A nanobody against bacterial thymidine kinase

The binder covers a mixed surface on bacterial thymidine kinase, where a helix bearing charged and aromatic side chains lies beside short strands and loops with exposed hydrophobic patches. All structures and binding effects described here are computational predictions, with no experimental measurements behind them.

Target: MAKLYFRYGVMGSSKTANALMVRYNYEERGQEALLVKPAIDQRDGARFVASRAGLSNPCIYFSDLRAMSPEELKPYACVIVDEAQFLSKEEVQYLTHLVDDLNLPVICYGLRADFRGDLFPGSQELLSCADIIEEIKTICWCGKKATCNARFDAQGHVLKEGEQVVLGANDQYIGLCRKHWKEGNLGPDWRKTLPGEAE

Starting nanobody: QVKLQESGGGLVQPGESLTLSCAVSVRLSSVSVVGWYRQAPGKQREMVASILRSGLTLYLDSVKGRFTVSRDNTKNTVKLQMNSLKPEDTAIYYCNANVPEEGQFYNYWGQGTQVTVSS

A model of the two together, with the target as the first chain:
Amino acid sequence: MAKLYFRYGVMGSSKTANALMVRYNYEERGQEALLVKPAIDQRDGARFVASRAGLSNPCIYFSDLRAMSPEELKPYACVIVDEAQFLSKEEVQYLTHLVDDLNLPVICYGLRADFRGDLFPGSQELLSCADIIEEIKTICWCGKKATCNARFDAQGHVLKEGEQVVLGANDQYIGLCRKHWKEGNLGPDWRKTLPGEAE
Amino acid sequence: QVKLQESGGGLVQPGESLTLSCAVSVRLSSVSVVGWYRQAPGKQREMVASILRSGLTLYLDSVKGRFTVSRDNTKNTVKLQMNSLKPEDTAIYYCNANVPEEGQFYNYWGQGTQVTVSS
């Protein structure tokens, strides 16, 4: 019986790399996995997911998925949704339809909470209704588990307030444990995460 | 190394047709996604038409009904039939293949072919 998965992690937890590995494993076995993302702040023509190696990976938008008939979905062994935190409640309910009525597994990857500590809408709904909820673990600079997303500016100031969705900003994001998130402490080597900071 | 070679570009009048062709150096059955992108001066590169390995086709909204993407797995070629061309379709058109290799996906691009539709 097909299941709905929510696999969440903080920034830097390799969520997208995990999603692409799942797609790769299906294709290596001669099966198809459909890679989907929400189209947030994007125009038509931008249908890619970036990997760690800088390679882009073609995907479809959620609206493309929504427009597919059951017959068009039949070749797929699963649906993989990246950036699932940005889904609406109604979009998550549509994914439950794919699982329940079409027996099509759906694997959602995303953040749980934003840089303010508040749930994203899609994450809230997935936490409520997913069959399997899994954390993709990574560590804070201090070695403890990273559980919070920190947003910081070019000067290293950690931001705690602002709009939940600011994808076009120049600010950077990093995963921290709760203690260091509260303190605004990015650790000693935070500049190494910035472009052009190599010596 | 996967190589892509486009052909079929040129200068045409509005309302005319062109067929772009892309020769791919590997079996198309082993390619995850293949298709066509375009980039006009001063604009971002955009997906025009793609074929997933399953056979699913995707089109840019502005070209739906005018353009048709197809593949021939025996000849290892991908074609873009462009009908009812408009000045807005003027761009360099690139063939793209997304290929799974050794645990990763790689994108390969052709050199591009110019399509110019007179204004």

Numbering runs sequentially along each chain, without an antibody scheme. The nanobody's CDR1 and CDR3 meet the target helix at R23, Y24 and E27, and CDR3 also lies along target L55 to P58. CDR2 reaches target E32, I60, M68 and Y76, while the framework rests against the region from D44 to F48. Every mutation is in the nanobody, and each variant is built on and compared with the baseline, the best design so far.

What happens with P100→V and G103→R in CDR3?

Result: Predicted affinity decreases sharply. In the baseline, P100 rests against target Y24, and the G103 backbone hydrogen-bonds to the same tyrosine. The variant has no reliable pose. Proline and glycine both shape loops, so replacing them may disturb the turn facing Y24.

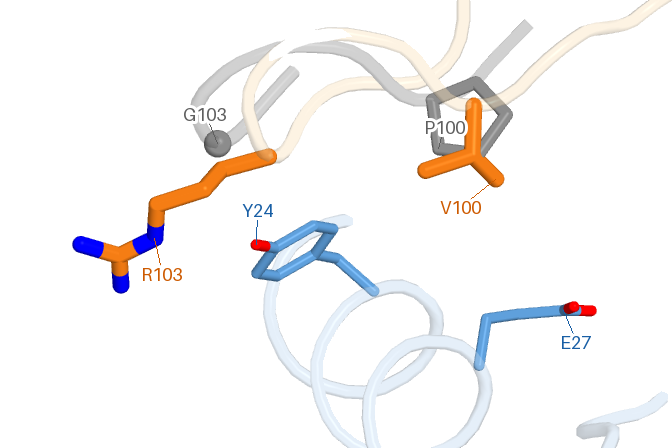
P100→V and G103→R near target Y24 and E27, with old side chains gray, new ones orange and target residues blue. These views use one predicted model apiece and draw its polar contacts as dashes; the discussion ignores those that don't recur across predictions.

How does S32→N in CDR1 fare?

Result: It ranks far lower. The serine hydrogen-bonds to target R23 and E27, whereas the variant cannot be placed with confidence. Asparagine can also donate and accept hydrogen bonds, so its chemistry offers no clear explanation.

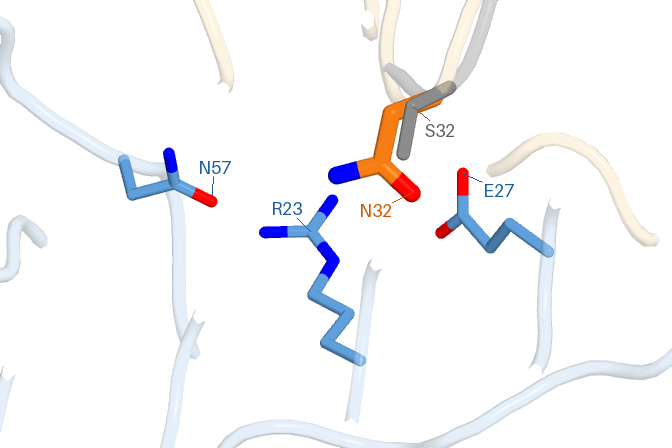
S32→N laid onto the baseline pose, with target R23, E27 and N57.

What does N107→A do in CDR3?

Result: The calculation strongly disfavors it. N107 hydrogen-bonds to target S56, including its backbone, and no dependable pose emerges with alanine. A methyl group cannot make those bonds, which probably anchor CDR3 to the strand.

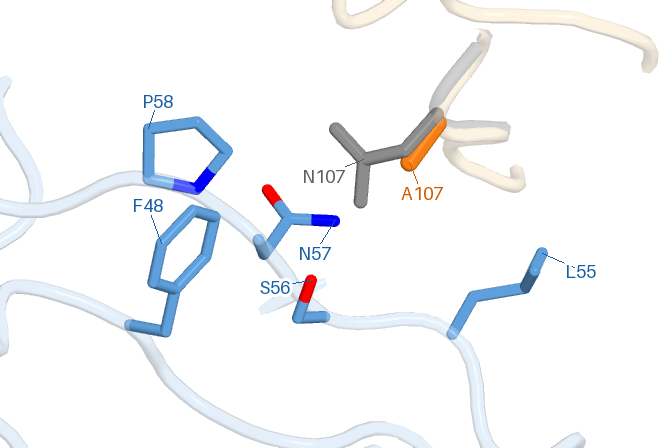
N107→A laid onto the baseline pose, near target S56, N57 and P58.

What about G103→N with F105→V, both in CDR3?

Result: The pair is expected to hurt greatly. The baseline has the G103 bond to target Y24, and its F105 ring lies across target R23, Y24, E27 and N57. The variant's placement is uncertain. Valine would cover less of that surface and asparagine may strain the turn, but their effects cannot be separated.

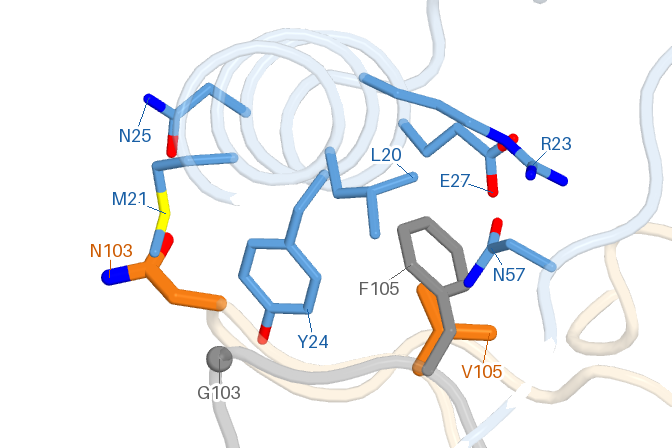
G103→N and F105→V laid onto the baseline pose, near target R23, Y24, E27 and N57.

How do V34→M in CDR1 and E102→R in CDR3 compare?

Result: Predicted affinity increases, and this variant becomes the baseline. Position 34 makes no steady target contact with either side chain, and position 102 only grazes target Y24 before and after. Nanobody L52 now settles against target Y76. The contacts say little about the cause, though an indirect change in loop shape or charge is possible.

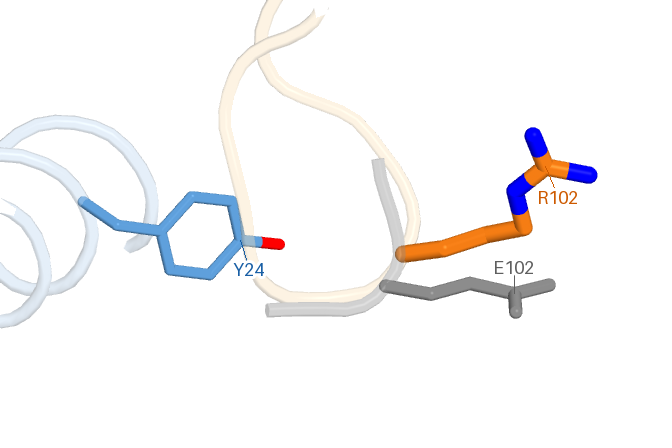
E102→R beside target Y24.

What follows from L52→R in CDR2?

Result: The predicted effect is large and positive, so R52 joins the baseline. Leucine lay against target Y76, while arginine lies against L34. Nanobody L56 also gains contact with target E72, and framework E46 and M47 engage target G45, the latter through a backbone hydrogen bond. No salt bridge appears for R52, so its long side chain may help by seating the whole nanobody better.

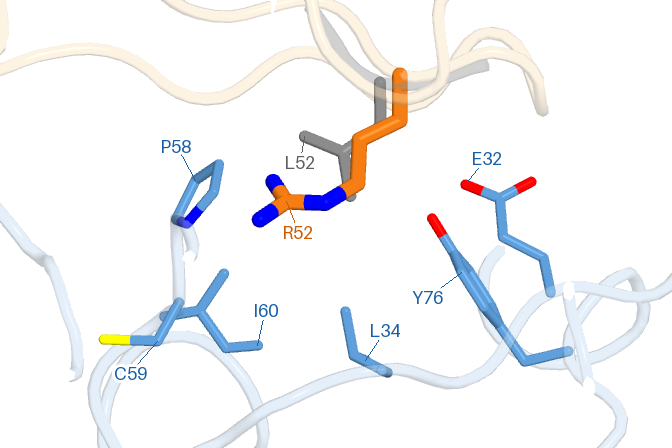
L52→R among target E32, L34, I60 and Y76.

How does S32→N in CDR1 behave now, paired with T57→I in CDR2?

Result: This variant ranks higher, and both mutations carry forward. N32 keeps the serine's hydrogen bonds to target R23 and E27, while position 57 has no steady target contact either way. Nanobody R53 gains a salt bridge to target E32. Meanwhile R52 loosens from target L34, L56 leaves target E72, and S54 loses a backbone bond to target E32. Since S32→N alone fared badly on the starting design, its effect seems to depend on the surrounding sequence, and neither mutation can take sole credit.

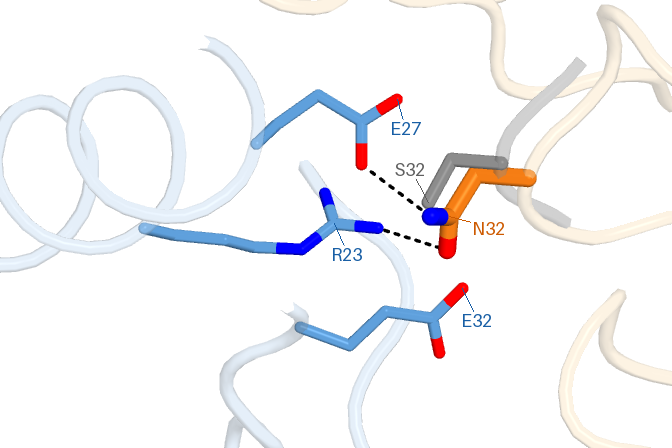
S32→N with target R23, E27 and E32.

What is the effect of V33→A in CDR1 with L58→G in CDR2?

Result: The variant falls far below the baseline. V33 sits against target P58, and L58 against target I60 and D64. With both trimmed, the model finds no convincing pose, plausibly because hydrophobic packing is removed from both loops.

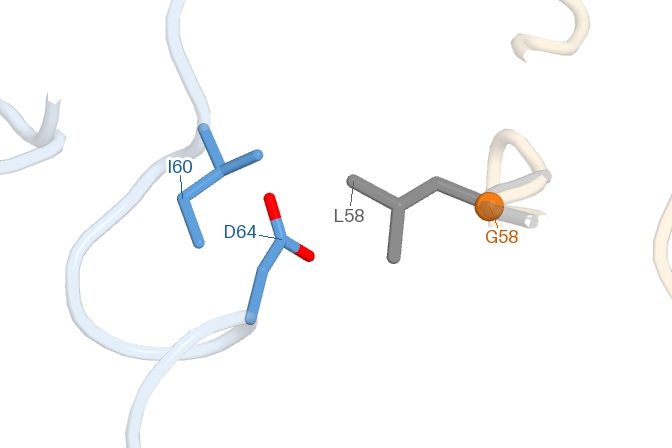
L58→G laid onto the baseline pose, with target I60 and D64.

Where do S54→Y in CDR2 and N96→L at the base of CDR3 lead?

Result: Predicted affinity is essentially unchanged, and the baseline stays. Tyrosine retains the serine's contact with target P75 and Y76 and adds E32, but drops the hydrogen bond to Y76. L96 packs against target F48, which asparagine only brushed. R52 gains a bond to the backbone of target C59, while N32 loses its bond to target R23 and Q104 leaves target L55. The gains and losses appear to cancel.

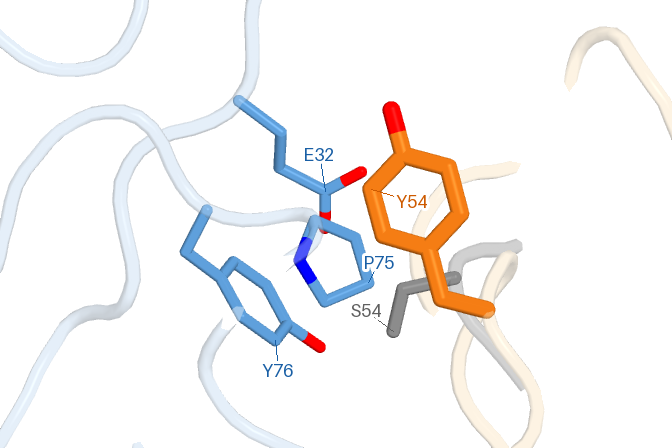
S54→Y beside target E32, P75 and Y76.

What do P100→T and E101→K do in CDR3?

Result: They are heavily disfavored by the calculation. P100 now rests on target E27, whereas threonine contacts Y24. Lysine gives up the faint touch that E101 had with target Y24. Although S54 and F105 pick up contacts, N32 loses its bonds to target R23 and E27, and R53 its salt bridge to target E32. A less rigid CDR3 may unsettle this neighboring polar network.

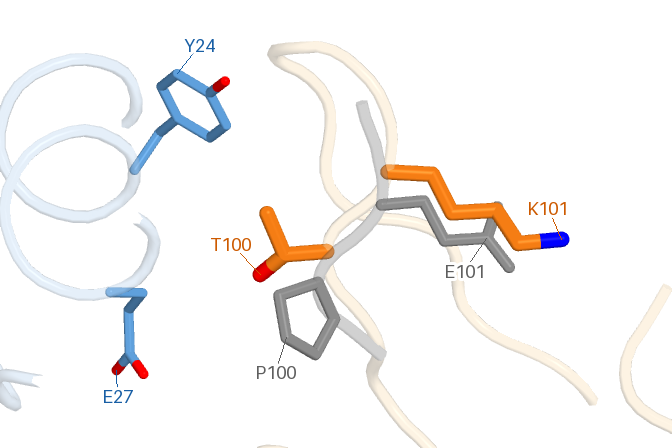
P100→T and E101→K near target Y24 and E27.

How about L56→M and L58→A in CDR2?

Result: A steep decrease in affinity is predicted. L56 lies against target M68, and L58 against target I60 and D64, but the variant yields no trustworthy pose. Methionine remains hydrophobic, so the shortened side chain at 58 is a likely suspect, though it is not tested alone.

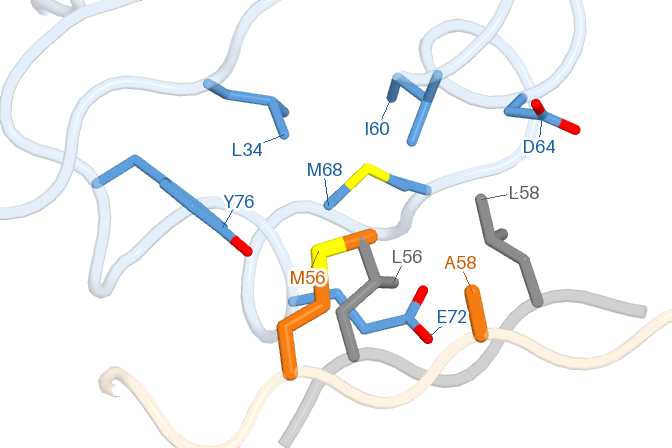
L56→M and L58→A laid onto the baseline pose, near target I60, D64 and M68.

What comes of G103→I with Q104→Y in CDR3?

Result: The predicted effect is strongly negative. G103 bonds to target Y24 and Q104 rests on target L55, while the variant's position is unresolved. Branched isoleucine may not allow the backbone shape that glycine adopts, and the bulky tyrosine could also contribute.

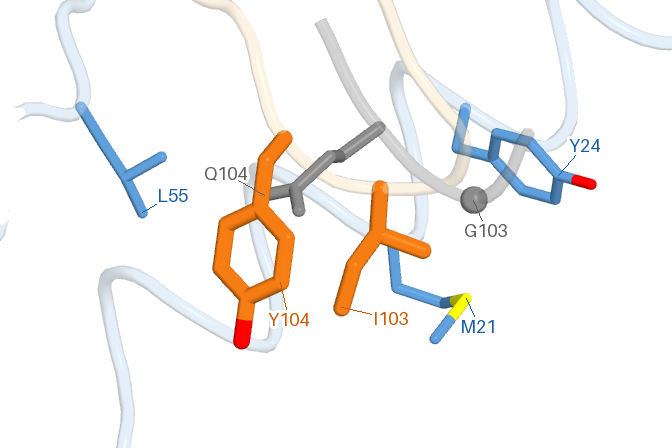
G103→I and Q104→Y laid onto the baseline pose, with target M21, Y24 and L55.

How do R53→W in CDR2 and Q104→M in CDR3 perform?

Result: They rank much lower. R53 forms salt bridges with target E27 and E32, whereas tryptophan lies against L20, R23 and P58 in a shifted pose. M104 lacks the glutamine's hold on target L55, and N32 loses its bond to target E27. Aromatic packing seems a poor substitute for a positive charge between glutamates.

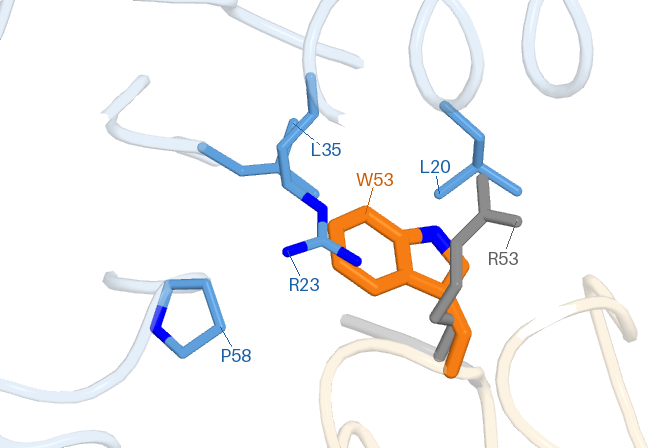
R53→W near target L20, R23 and P58, with the old binder laid onto the new pose.

What changes with R52→F in CDR2 and Q104→E in CDR3?

Result: Predicted affinity drops substantially. R52 only skims target L34, P58, C59, I60 and Y76, while phenylalanine packs against I60. Position 104 stays on target L55. N32 loses its bond to target E27, and framework E46 and M47 let go of target G45. Those framework contacts arrived with L52→R, which suggests that arginine supports the overall seating, though the added negative charge may matter too.

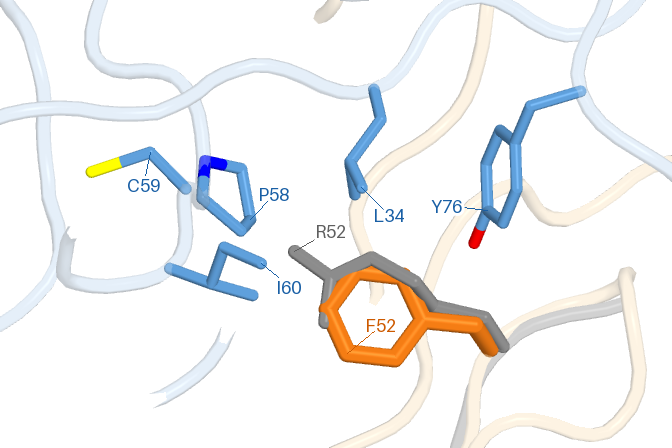
R52→F among target L34, P58, I60 and Y76.

What is the outcome of S54→G in CDR2 with P100→R in CDR3?

Result: The pair is expected to hurt. Glycine trades the serine's contacts with target P75 and Y76 for a backbone bond to E32. R100 spreads over target Y24, E27 and E28, where proline touched E27. Nanobody L56 gains contacts with target I60 and Y76, but the R53 salt bridge to target E32 and the framework's hold on target G45 disappear. These losses apparently outweigh the new contacts.

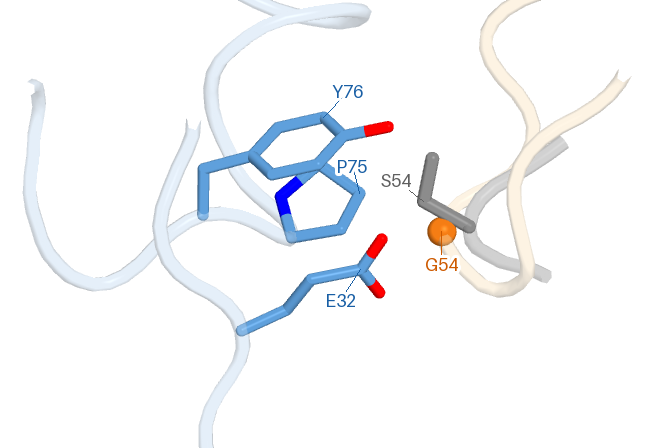
S54→G near target E32, P75 and Y76.

How do N96→Y and N107→F, at opposite ends of CDR3, fare?

Result: The calculation ranks them far lower. N96 lightly touches target F48, N107 hydrogen-bonds to target S56, and the variant has no well-defined pose. Like alanine, phenylalanine cannot supply the side-chain bonds at 107, and the added rings may also crowd the interface.

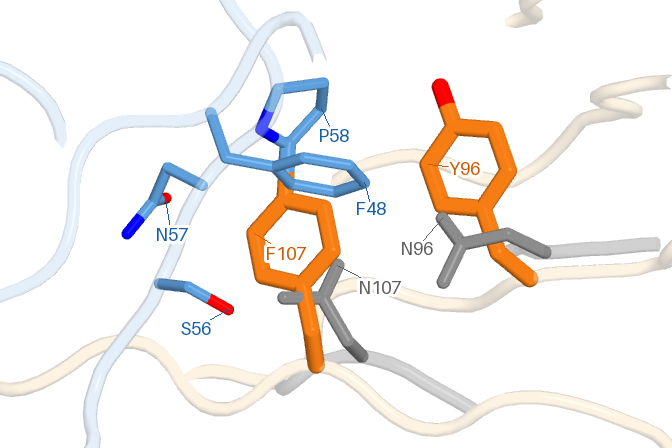
N96→Y and N107→F laid onto the baseline pose, near target F48, S56, N57 and P58.

The best design overall carries S32→N, V34→M, L52→R, T57→I and E102→R. It ranks far above the start, and its interface is predicted with confidence.

Final nanobody: QVKLQESGGGLVQPGESLTLSCAVSVRLSSVNVMGWYRQAPGKQREMVASIRRSGLILYLDSVKGRFTVSRDNTKNTVKLQMNSLKPEDTAIYYCNANVPERGQFYNYWGQGTQVTVSS

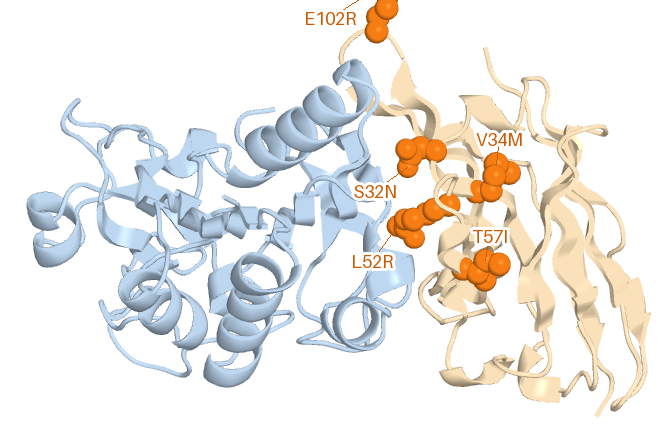
The final complex, with the target pale blue, the nanobody pale orange and side chains that differ from the start as orange spheres.

The predictions favor a binder that meets this target's charged residues with polar partners: N32 and N98 at target R23, N32 also at E27, and a positive R53 bridging target E27 and E32. The clearest single-mutation evidence supports arginine at 52, despite its light contacts, and the hydrogen-bonding N107 at target S56. In CDR3, the favored designs keep rigid P100, flexible G103 and aromatic F105 against the target helix. Hydrophobic side chains cover the rest, with V33 on target P58, L56 on M68, L58 on I60, and Y37 and W109 on F48, while the M47 backbone bonds to target G45.

The calculations argue against nonpolar residues at 107 and, on evidence from paired mutations, against replacing P100 or G103, shrinking L58 or F105, and putting aromatics at 52 or 53. Extra local packing brings no predicted benefit when it comes with the loss of the polar bonds around target R23, E27 and E32.